# Mutating an antibody Fv against a RelE/ParE family toxin

The target is a type II toxin-antitoxin system toxin of the RelE/ParE family, from Pseudomonadota. The site lies on its N-terminal strand and the two helices that follow, and it mixes hydrophobic, polar and charged side chains.

Target sequence: MRIEWSDEAQLDLVDIQSWIEQSNPRAAETLRAAIASGVGRLSQAPHAFPQGRVVGTREYVVHPNYILIYSIDATVVTVLRLLHARRQYP

Starting antibody Fv: VH: EVQLVESGGGLVQPGGSLRLSCAASGFTLRNYWMHWVRQAPGKGLEWVASINLVLGFISYADSVKGRFTISADTSKNTAYLQMNSLRAEDTAVYYCARGLDTSIYAGYAMAYWGQGTLVTVSS VL: DIQMTQSPSSLSASVGDRVTITCRASQSIKSYLAWYQQKPGKAPKLLIYSASSLQSGVPSRFSGSRSGTDFTLTISSLQPEDFATYYCQQSFYPPLTFGQGTKVEIK

Predicted complex (target, then binder):
């Protein structure tokens, strides 16, 4: 299935990447690679991960400290948020 | 070596459509941020759209949302900008650009540019 | 949206002069700022990325620096080939935005 990111999720990624990269560029690249791999898994098996805390969403722990929040439509998977695991959500 | 070649510009009437192409060579387009940036005659640079196929990112400037569509064909190593409902203010040289080689910096810095293709929207 | 305010809009300088161009972001962009050089009829060329990192093939007389949301491009000794228009661009997140440009002219 095709993957899209909401504007808010794109900002989430940039904020997280820039925050980590200030002190640990290698960890930032490792996280980017984990997210890219996880997006590939979502494209292939979008129903494989648990239903989320918000109705109509699913949650995928893409990295020990980070969760993708996403929704599934007929032909498209939309990444709605990328959050640190300790961040309050909703 | 990295090369980007734009094509598809020309003269079109308001309300018309054009599709721009950006043929990439020397790298695998799928792995990089690709951008379209335009420059109206005598004016500065204005970002238009960006795509990253691996992450599934697509974003547009507000001035073109709903009218323009960025896409890519990995089998042809080519990015596209479909421009619909063209207006006089869309008259510009359109550049395609590739993000920096490293994903560490989010790819929004534009390291390689094509030579541009002119789009003129005029009655 | 992040606005980039670039100054001056133009300047006149002589070969050998030290030239500084400034760019201010309307909010934090951390170090995600790029500088471009553009000559008439040509595509922009990346000079500096991440505020202070020199792009490959760019002469060492070009340098960039950051202080908070204020960014500076410096040309330590202006050469004839450096007469051009310079743009800053925030490379932090969309919408990606450019400064209005600084034209560097022969005095």
């Amino acid at each position: 299935m095709r993957i899209e990111w909401s504007d808010e999720a794109q900002l989430d990624l940039v904020d997280i990447q820039s925050w980590i990269e200030q002190s640990n560029p290698r960890a930032a690249e490792t996280l980017r690679a984990a997210i890219a791999s996880g997006v590939g898994r979502l494209s292939q098996a979008p129903h494989a991960f648990p239903q989320g805390r918000v109705v109509g969403t699913r949650e995928y722990v893409v990295h020990p400290n980070y969760i993708l929040i996403y929704s599934i439509d007929a032909t498209v998977v939309t990444v709605l948020r990328l959050l640190h695991a300790r961040r309050q959500y909703p | 070596e990295v090369q980007l070649v734009e094509s598809g510009g020309g003269l079109v009437q308001p309300g018309g459509s054009l599709r721009l192409s950006c043929a990439a060579s020397g790298f695998t387009l799928r792995n990089y941020w690709m951008h379209w940036v335009r420059q109206a005659p005598g004016k500065g640079l204005e970002w238009v759209a960006s795509i990253n196929l691996v992450l599934g990112f697509i974003s547009y400037a507000d001035s073109v949302k709903g009218r323009f569509t960025i896409s890519a064909d990995t089998s042809k190593n080519t990015a596209y900008l479909q421009m619909n409902s063209l207006r006089a203010e869309d008259t510009a040289v359109y550049y395609c650009a590739r993000g920096l080689d490293t994903s560490i910096y989010a790819g929004y810095a534009m390291a390689y540019w094509g030579q541009g293709t002119l789009v003129t929207v005029s009655s | 949206d992040i606005q980039m305010t670039q100054s001056p809009s133009s300047l006149s300088a002589s070969v050998g002069d030290r030239v500084t161009i400034t760019c201010r972001a309307s909010q934090s962009i951390k170090s995600y700022l790029a500088w471009y050089q553009q000559k008439p009829g040509k595509a922009p060329k990346l000079l500096i990325y991440s505020a202070s990192s020199l792009q490959s093939g760019v002469p060492s007389r070009f340098s960039g620096s950051r202080s908070g949301t204020d960014f500076t491009l410096t040309i330590s000794s202006l050469q004839p080939e450096d007469f051009a228009t310079y743009y800053c661009q925030q490379s932090f997140y969309p919408p990606l935005t450019f400064g209005q440009g600084t034209k560097v002219e022969i005095k």

Every structure and binding outcome here comes from computational prediction, and none has been measured. Numbering runs sequentially along each chain, not by an antibody scheme. Binder residues are marked heavy or light, and unmarked residues belong to the target. Each candidate is built on and compared with the reference, the best design up to that point.

Candidate 1. With heavy F57L, predicted binding improves. In CDR-H2, heavy Phe57 rests against Trp5, Gln10 and Leu13. Leucine keeps the first two contacts and gives up Leu13, while nearby heavy Leu55 gains Ile35. The smaller side chain may let the loop settle more comfortably between strand and helices. The mutation is carried forward in the new reference.

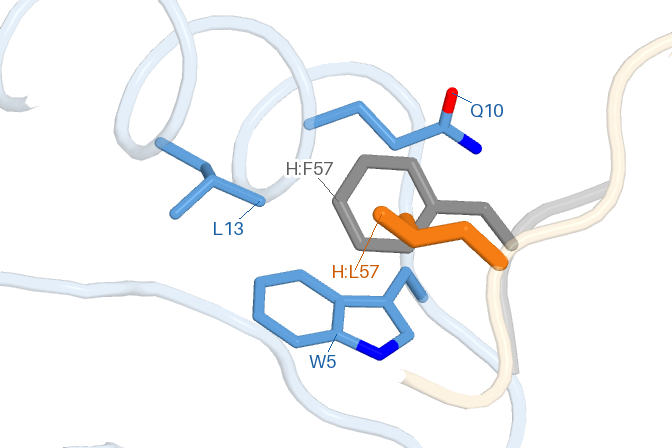
Heavy F57L beside target Trp5, Gln10 and Leu13, with the old side chain gray, the new one orange and target residues blue. These views use one predicted model apiece and draw its polar contacts as dashes; some don't hold up in repeat predictions, and the text doesn't count them.

Candidate 2. What happens with heavy L57F/T102Y is that predicted binding falls sharply. Heavy Leu57 reverts to phenylalanine, and heavy Thr102, a CDR-H3 residue that grazes Arg32, becomes a bulky tyrosine. The complex can no longer be modelled reliably, so new contacts cannot be read. The reversion gives back the earlier gain, and the tyrosine may add crowding.

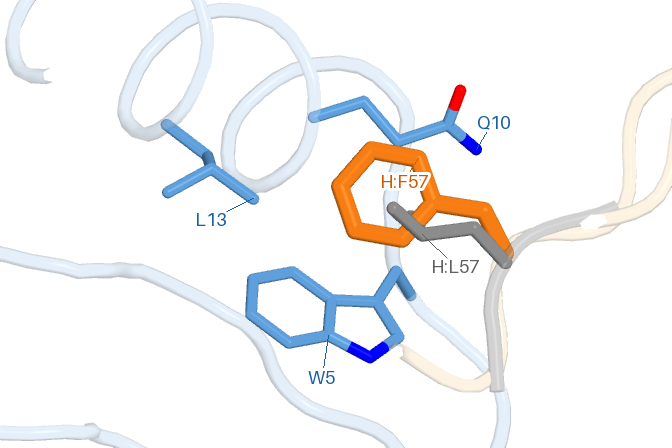
Heavy L57F with target Trp5, Gln10 and Leu13.

Candidate 3. If you make heavy L55T/L57F, predicted binding goes down steeply. In the reference, heavy Leu55 hydrogen-bonds to Trp5 through its backbone and lays its side chain on Ile35 and Ala36. Threonine is shorter and more polar, so it probably covers that greasy patch poorly. The variant's pose is uncertain, however, and the reversion may share the blame.

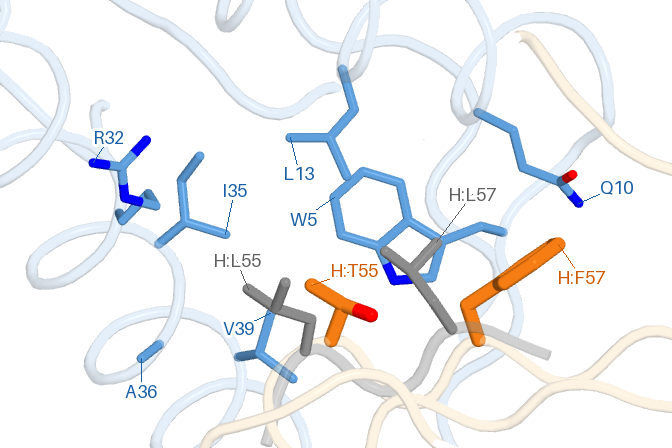
Heavy L55T/L57F among target Trp5, Gln10, Leu13, Arg32, Ile35, Ala36 and Val39.

Candidate 4. The heavy L55E/S59D variant, set against the reference, is predicted to be a much weaker binder. One carboxylate replaces the leucine over Ile35 and Ala36, and another replaces heavy Ser59 at the edge of Gln10. No trustworthy pose emerges. Stripping water from a charge to bury it on a hydrophobic surface is costly, which could explain the loss.

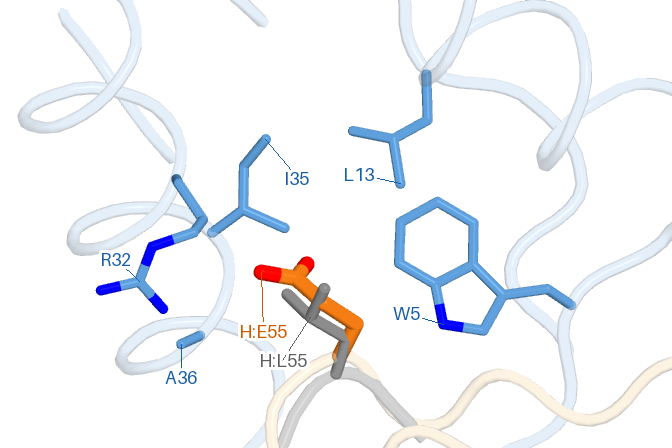
Heavy L55E, laid onto the earlier design's pose, near target Trp5, Leu13, Arg32, Ile35 and Ala36.

Candidate 5. Swapping in heavy L55F/Y105D leaves a far weaker binder in the prediction. Phenylalanine keeps heavy position 55 hydrophobic but adds a rigid ring. In CDR-H3, the reference's heavy Tyr105 lies along Val14, Gln17 and Ser18 and hydrogen-bonds to the backbone of Val14 and Ser18. A short aspartate could hardly cover the same stretch. With the placement uncertain, either mutation could be responsible.

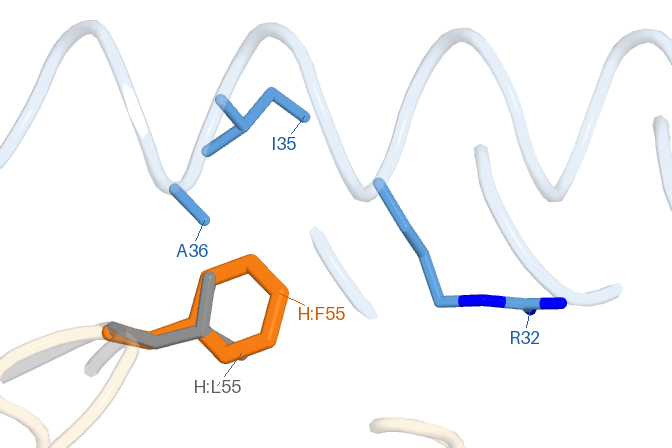
Heavy L55F with target Arg32, Ile35 and Ala36.

Candidate 6. The thing to know about heavy I58L/light Y93W is that it greatly weakens the predicted interaction. Heavy Ile58 only brushes Gln10, whereas light Tyr93, in CDR-L3, sits on Leu11 and Val14. Tryptophan may be too large for that spot, or the heavy mutation may disturb CDR-H2. The modelled complex is too uncertain to decide.

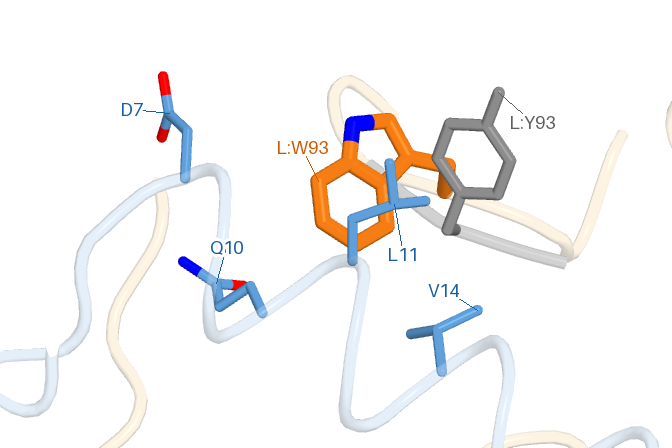
Light Y93W with target Asp7, Gln10, Leu11 and Val14.

Candidate 7. With heavy L55I/S103L, predicted binding suffers. Heavy Ile55 keeps the backbone hydrogen bond to Trp5 but loses the packing on Ile35 and Ala36. Heavy Leu103 now leans on Arg32, which the serine hardly reached, and light Lys30 gains a salt bridge to Asp15. These additions do not prevent the decline, which suggests that leucine's shape matters at heavy position 55: isoleucine has the same atoms but branches closer to the backbone.

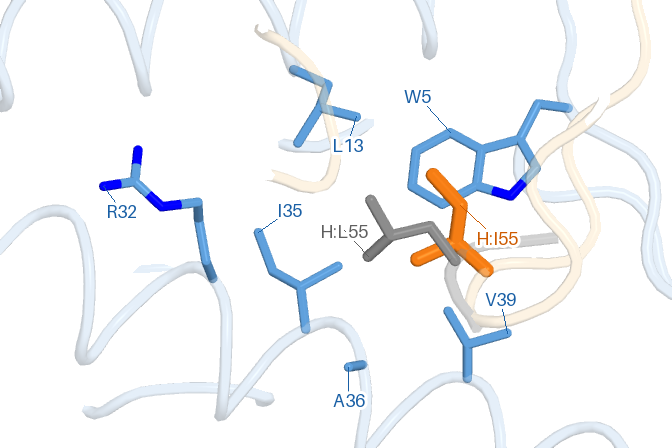
Heavy L55I among target Trp5, Leu13, Arg32, Ile35, Ala36 and Val39.

Candidate 8. What happens with heavy L55Y is that predicted binding goes down. The leucine's contacts with Trp5, Ile35 and Ala36 give way to a pose that cannot be trusted. Because this mutation comes alone, the loss belongs to this position. Taken with the threonine, glutamate, phenylalanine and isoleucine variants, it points to a snug space that suits leucine.

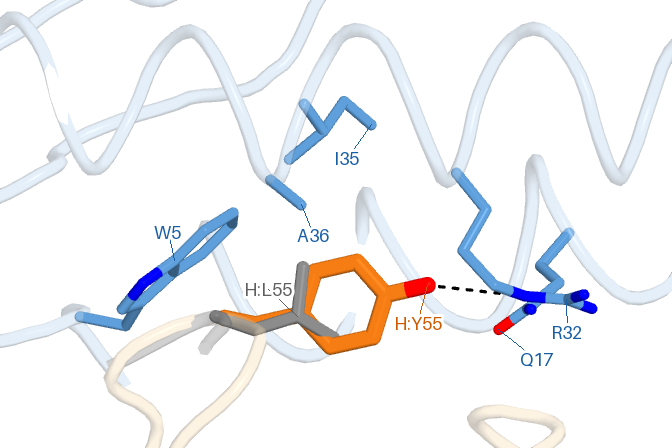
Heavy L55Y with target Trp5, Gln17, Arg32, Ile35 and Ala36.

Candidate 9. If you make light Y93F, predicted binding stays about where it is. The ring keeps Leu11 and trades Val14 for Gln10. Removing the hydroxyl costs little in this background, so the ring seems to do most of the work. The reference keeps its tyrosine.

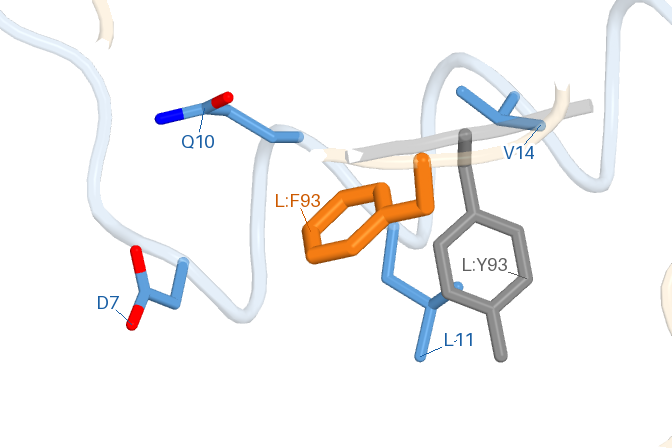
Light Y93F with target Asp7, Gln10, Leu11 and Val14.

Candidate 10. The heavy T102S/light P94L variant is expected to bind far more weakly than the reference. Heavy Thr102 only skims Arg32, light Pro94 makes no lasting target contact, and the variant has no dependable pose, so contacts do not explain the result. Proline restricts the backbone, and losing it may loosen CDR-L3 right beside light Tyr93.

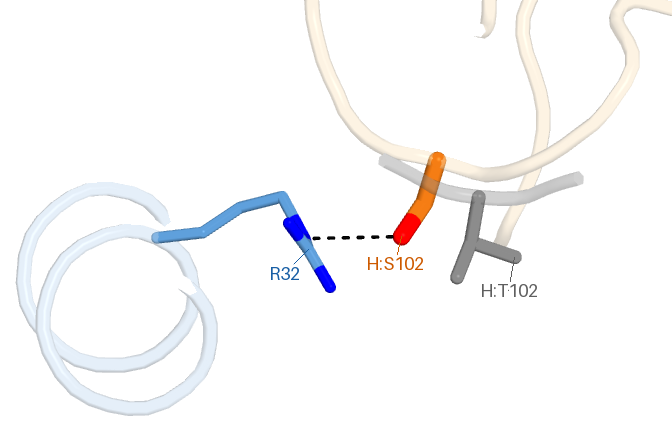
Heavy T102S with target Arg32.

Candidate 11. Swapping in heavy G56F leaves an about equally good binder, by prediction. Heavy Gly56 has only glancing contact with Ile3, Glu4 and Trp5, while phenylalanine reaches Ile3, Val39, Gly40 and Ser43. There is evidently room for a ring, but added contact does not guarantee a gain, perhaps because the loop gives up glycine's backbone freedom. The reference is unchanged.

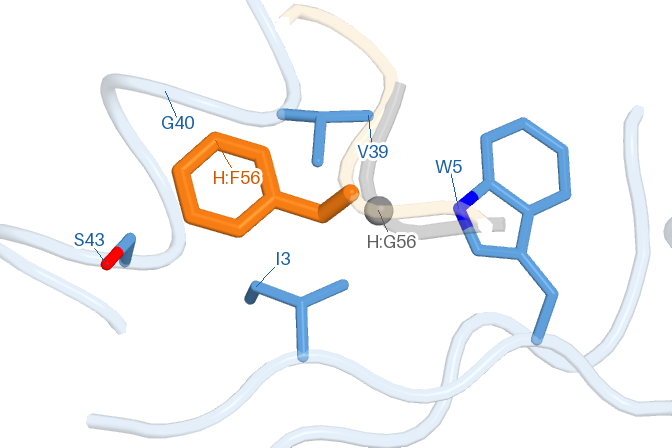
Heavy G56F among target Ile3, Trp5, Val39, Gly40 and Ser43.

Candidate 12. The thing to know about heavy L57F/light P94A is that it severely weakens the modelled interaction. The leucine on Trp5 and Gln10 again becomes phenylalanine, and the pose is unreliable. Both replacements of light Pro94 accompany large losses, which fits a role in shaping the loop, though neither is tested alone.

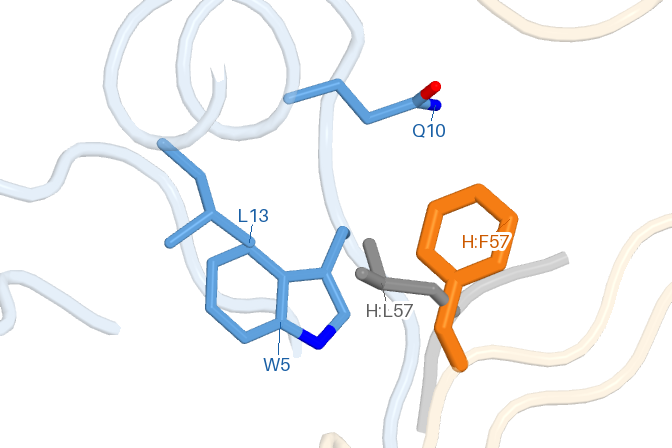
Heavy L57F with target Trp5, Gln10 and Leu13.

Candidate 13. With heavy L57Y/I58T, predicted binding suffers badly. Tyrosine puts a ring back against Trp5 and Gln10, and threonine makes the neighbouring position, at the fringe of Gln10, smaller and more polar. No credible pose results. The loss fits a preference for leucine over aromatics at heavy position 57, but the threonine may contribute.

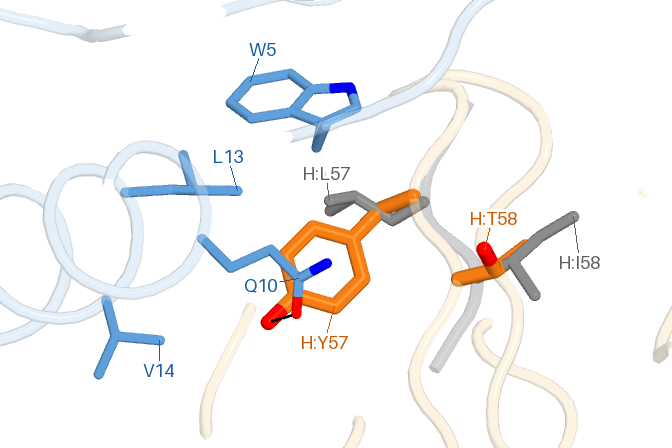
Heavy L57Y/I58T with target Trp5, Gln10, Leu13 and Val14.

Candidate 14. What happens with heavy V54D/G56W is that predicted binding goes up. Heavy Val54 touches Ala36, whereas the aspartate forms a salt bridge with Arg32. Heavy Trp56 spreads across Arg2, Ile3, Val39 and Ser43, where glycine offered almost nothing, and heavy Ser59 gains a hydrogen bond to Gln10. Charge pairing and a broader ring are both plausible causes, and they cannot be separated here. Both mutations enter the reference.

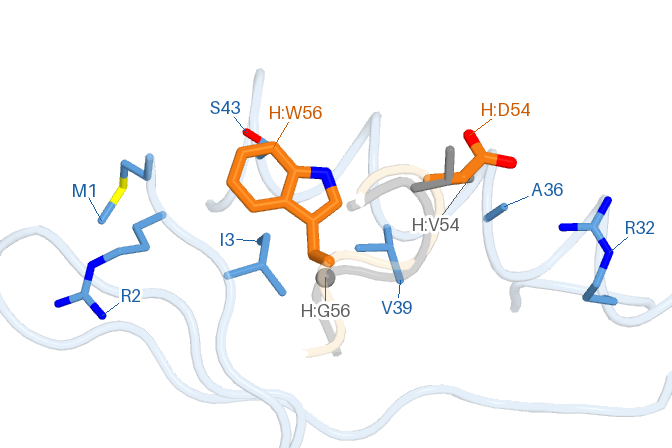
Heavy V54D/G56W among target Met1, Arg2, Ile3, Arg32, Ala36, Val39 and Ser43.

Candidate 15. If you make heavy D54M/light K30L, predicted binding drops a long way. Methionine exchanges the Arg32 salt bridge for contact with Ala36. In CDR-L1, light Lys30 hydrogen-bonds to Ser18, but leucine cannot, and it merely grazes Ser18 and Gln22. Heavy Trp56 also loses Arg2. Two polar interactions vanish together, suggesting that hydrophobic side chains are poor substitutes at one or both positions.

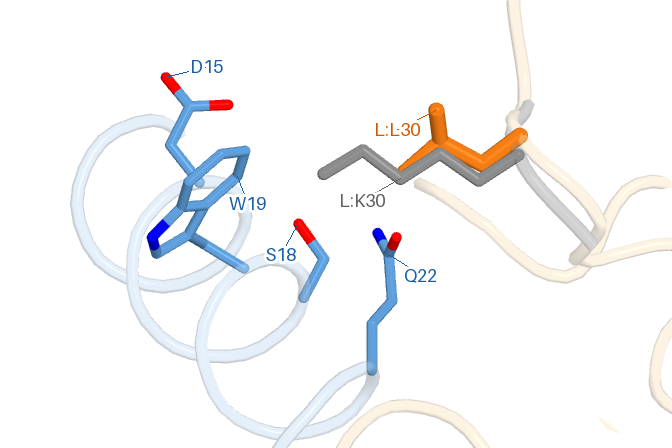
Light K30L with target Asp15, Ser18, Trp19 and Gln22.

Candidate 16. The heavy N31L/Y105H variant, set against the reference, is predicted to be a much stronger binder. In this reference, heavy Tyr105 lies against Glu21. Histidine instead sits on Val14, Gln17 and Ser18, and heavy Leu55 gains contact with Arg32. A smaller polar ring may fit this partly polar helix face better. Heavy position 31, in CDR-H1, has no persistent target contact before or after, but an indirect effect remains possible. Both mutations are carried forward.

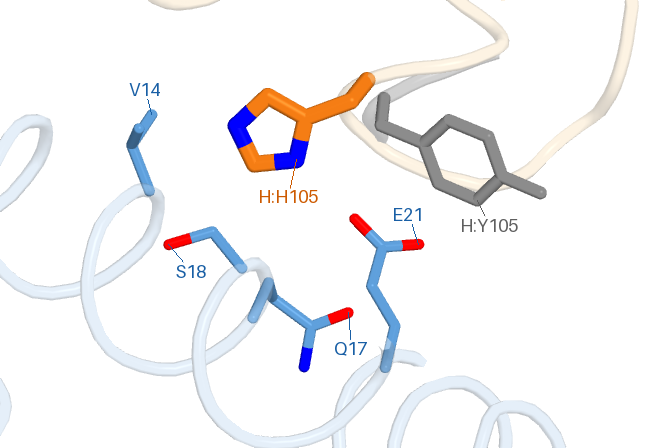
Heavy Y105H with target Val14, Gln17, Ser18 and Glu21.

Candidate 17. Swapping in heavy L57V/light Y32D leaves a far weaker predicted binder. Valine still touches Trp5 and Gln10. Light Tyr32, in CDR-L1, rests on Ser18 and Glu21 and hydrogen-bonds to Glu21, while aspartate loses these contacts and may be repelled by the glutamate. Heavy Leu55 loses Arg32, heavy His105 loses Val14, and light Lys30 loses its hydrogen bond to Ser18. New backbone hydrogen bonds from heavy Leu31 and Thr102 to Arg32, and contact between heavy Tyr108 and Val14, do not compensate. The light mutation is the likelier cause, though it is not isolated.

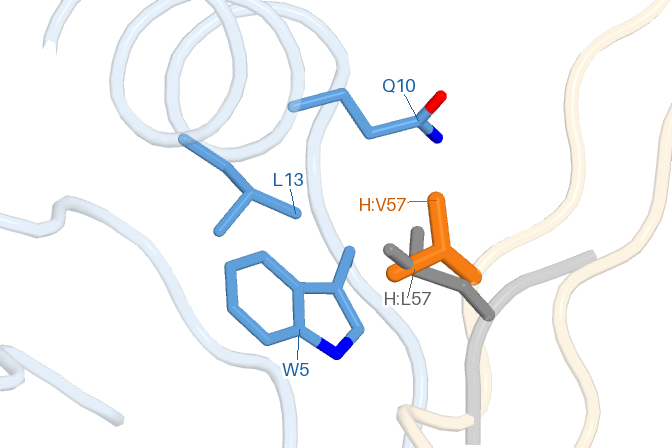
Heavy L57V with target Trp5, Gln10 and Leu13.

The best design overall is candidate 16, which carries heavy N31L/V54D/G56W/F57L/Y105H and the original light chain. It is predicted to bind far better than the starting Fv, and its interface is modelled with confidence.

Final sequence: VH: EVQLVESGGGLVQPGGSLRLSCAASGFTLRLYWMHWVRQAPGKGLEWVASINLDLWLISYADSVKGRFTISADTSKNTAYLQMNSLRAEDTAVYYCARGLDTSIHAGYAMAYWGQGTLVTVSS VL: DIQMTQSPSSLSASVGDRVTITCRASQSIKSYLAWYQQKPGKAPKLLIYSASSLQSGVPSRFSGSRSGTDFTLTISSLQPEDFATYYCQQSFYPPLTFGQGTKVEIK

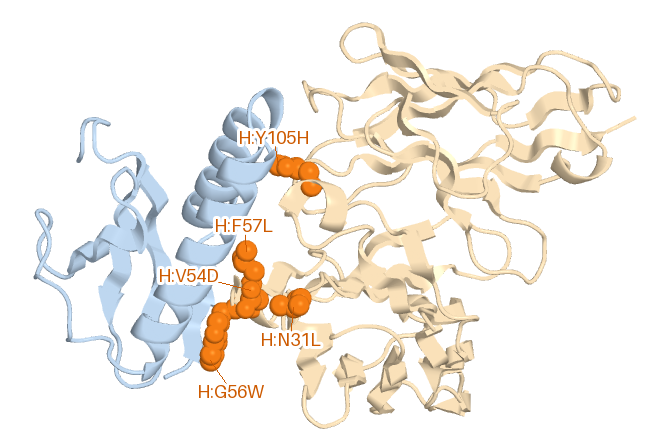
The whole final complex, with the target pale blue, the binder pale orange and side chains that differ from the start as orange spheres.

The predictions favor a CDR-H2 that bridges the target's strand and helices. That means an acidic side chain at heavy 54 facing Arg32, and leucine at heavy 55 over Ala36 with its backbone bonded to Trp5. It also means tryptophan at heavy 56 across Arg2, Ile3, Val39 and Ser43, and leucine at heavy 57 on Trp5 and Gln10.

Along the first helix, they favor heavy Ile104 between Gln17 and Arg32, with heavy His105 on Val14, Gln17 and Ser18. Light Lys30 and Tyr32 supply hydrogen bonds to Ser18 and Glu21. Light Phe92 covers Val14, and a tyrosine or phenylalanine ring at light 93 covers Leu11.

They disfavor replacing heavy Leu55 or putting an aromatic ring at heavy 57. On the less certain evidence of paired mutations, they also disfavor losing light Pro94, tryptophan at light 93, aspartate at light 32 or heavy 105, and trading the polar partners of Arg32 and Ser18 for hydrophobic ones.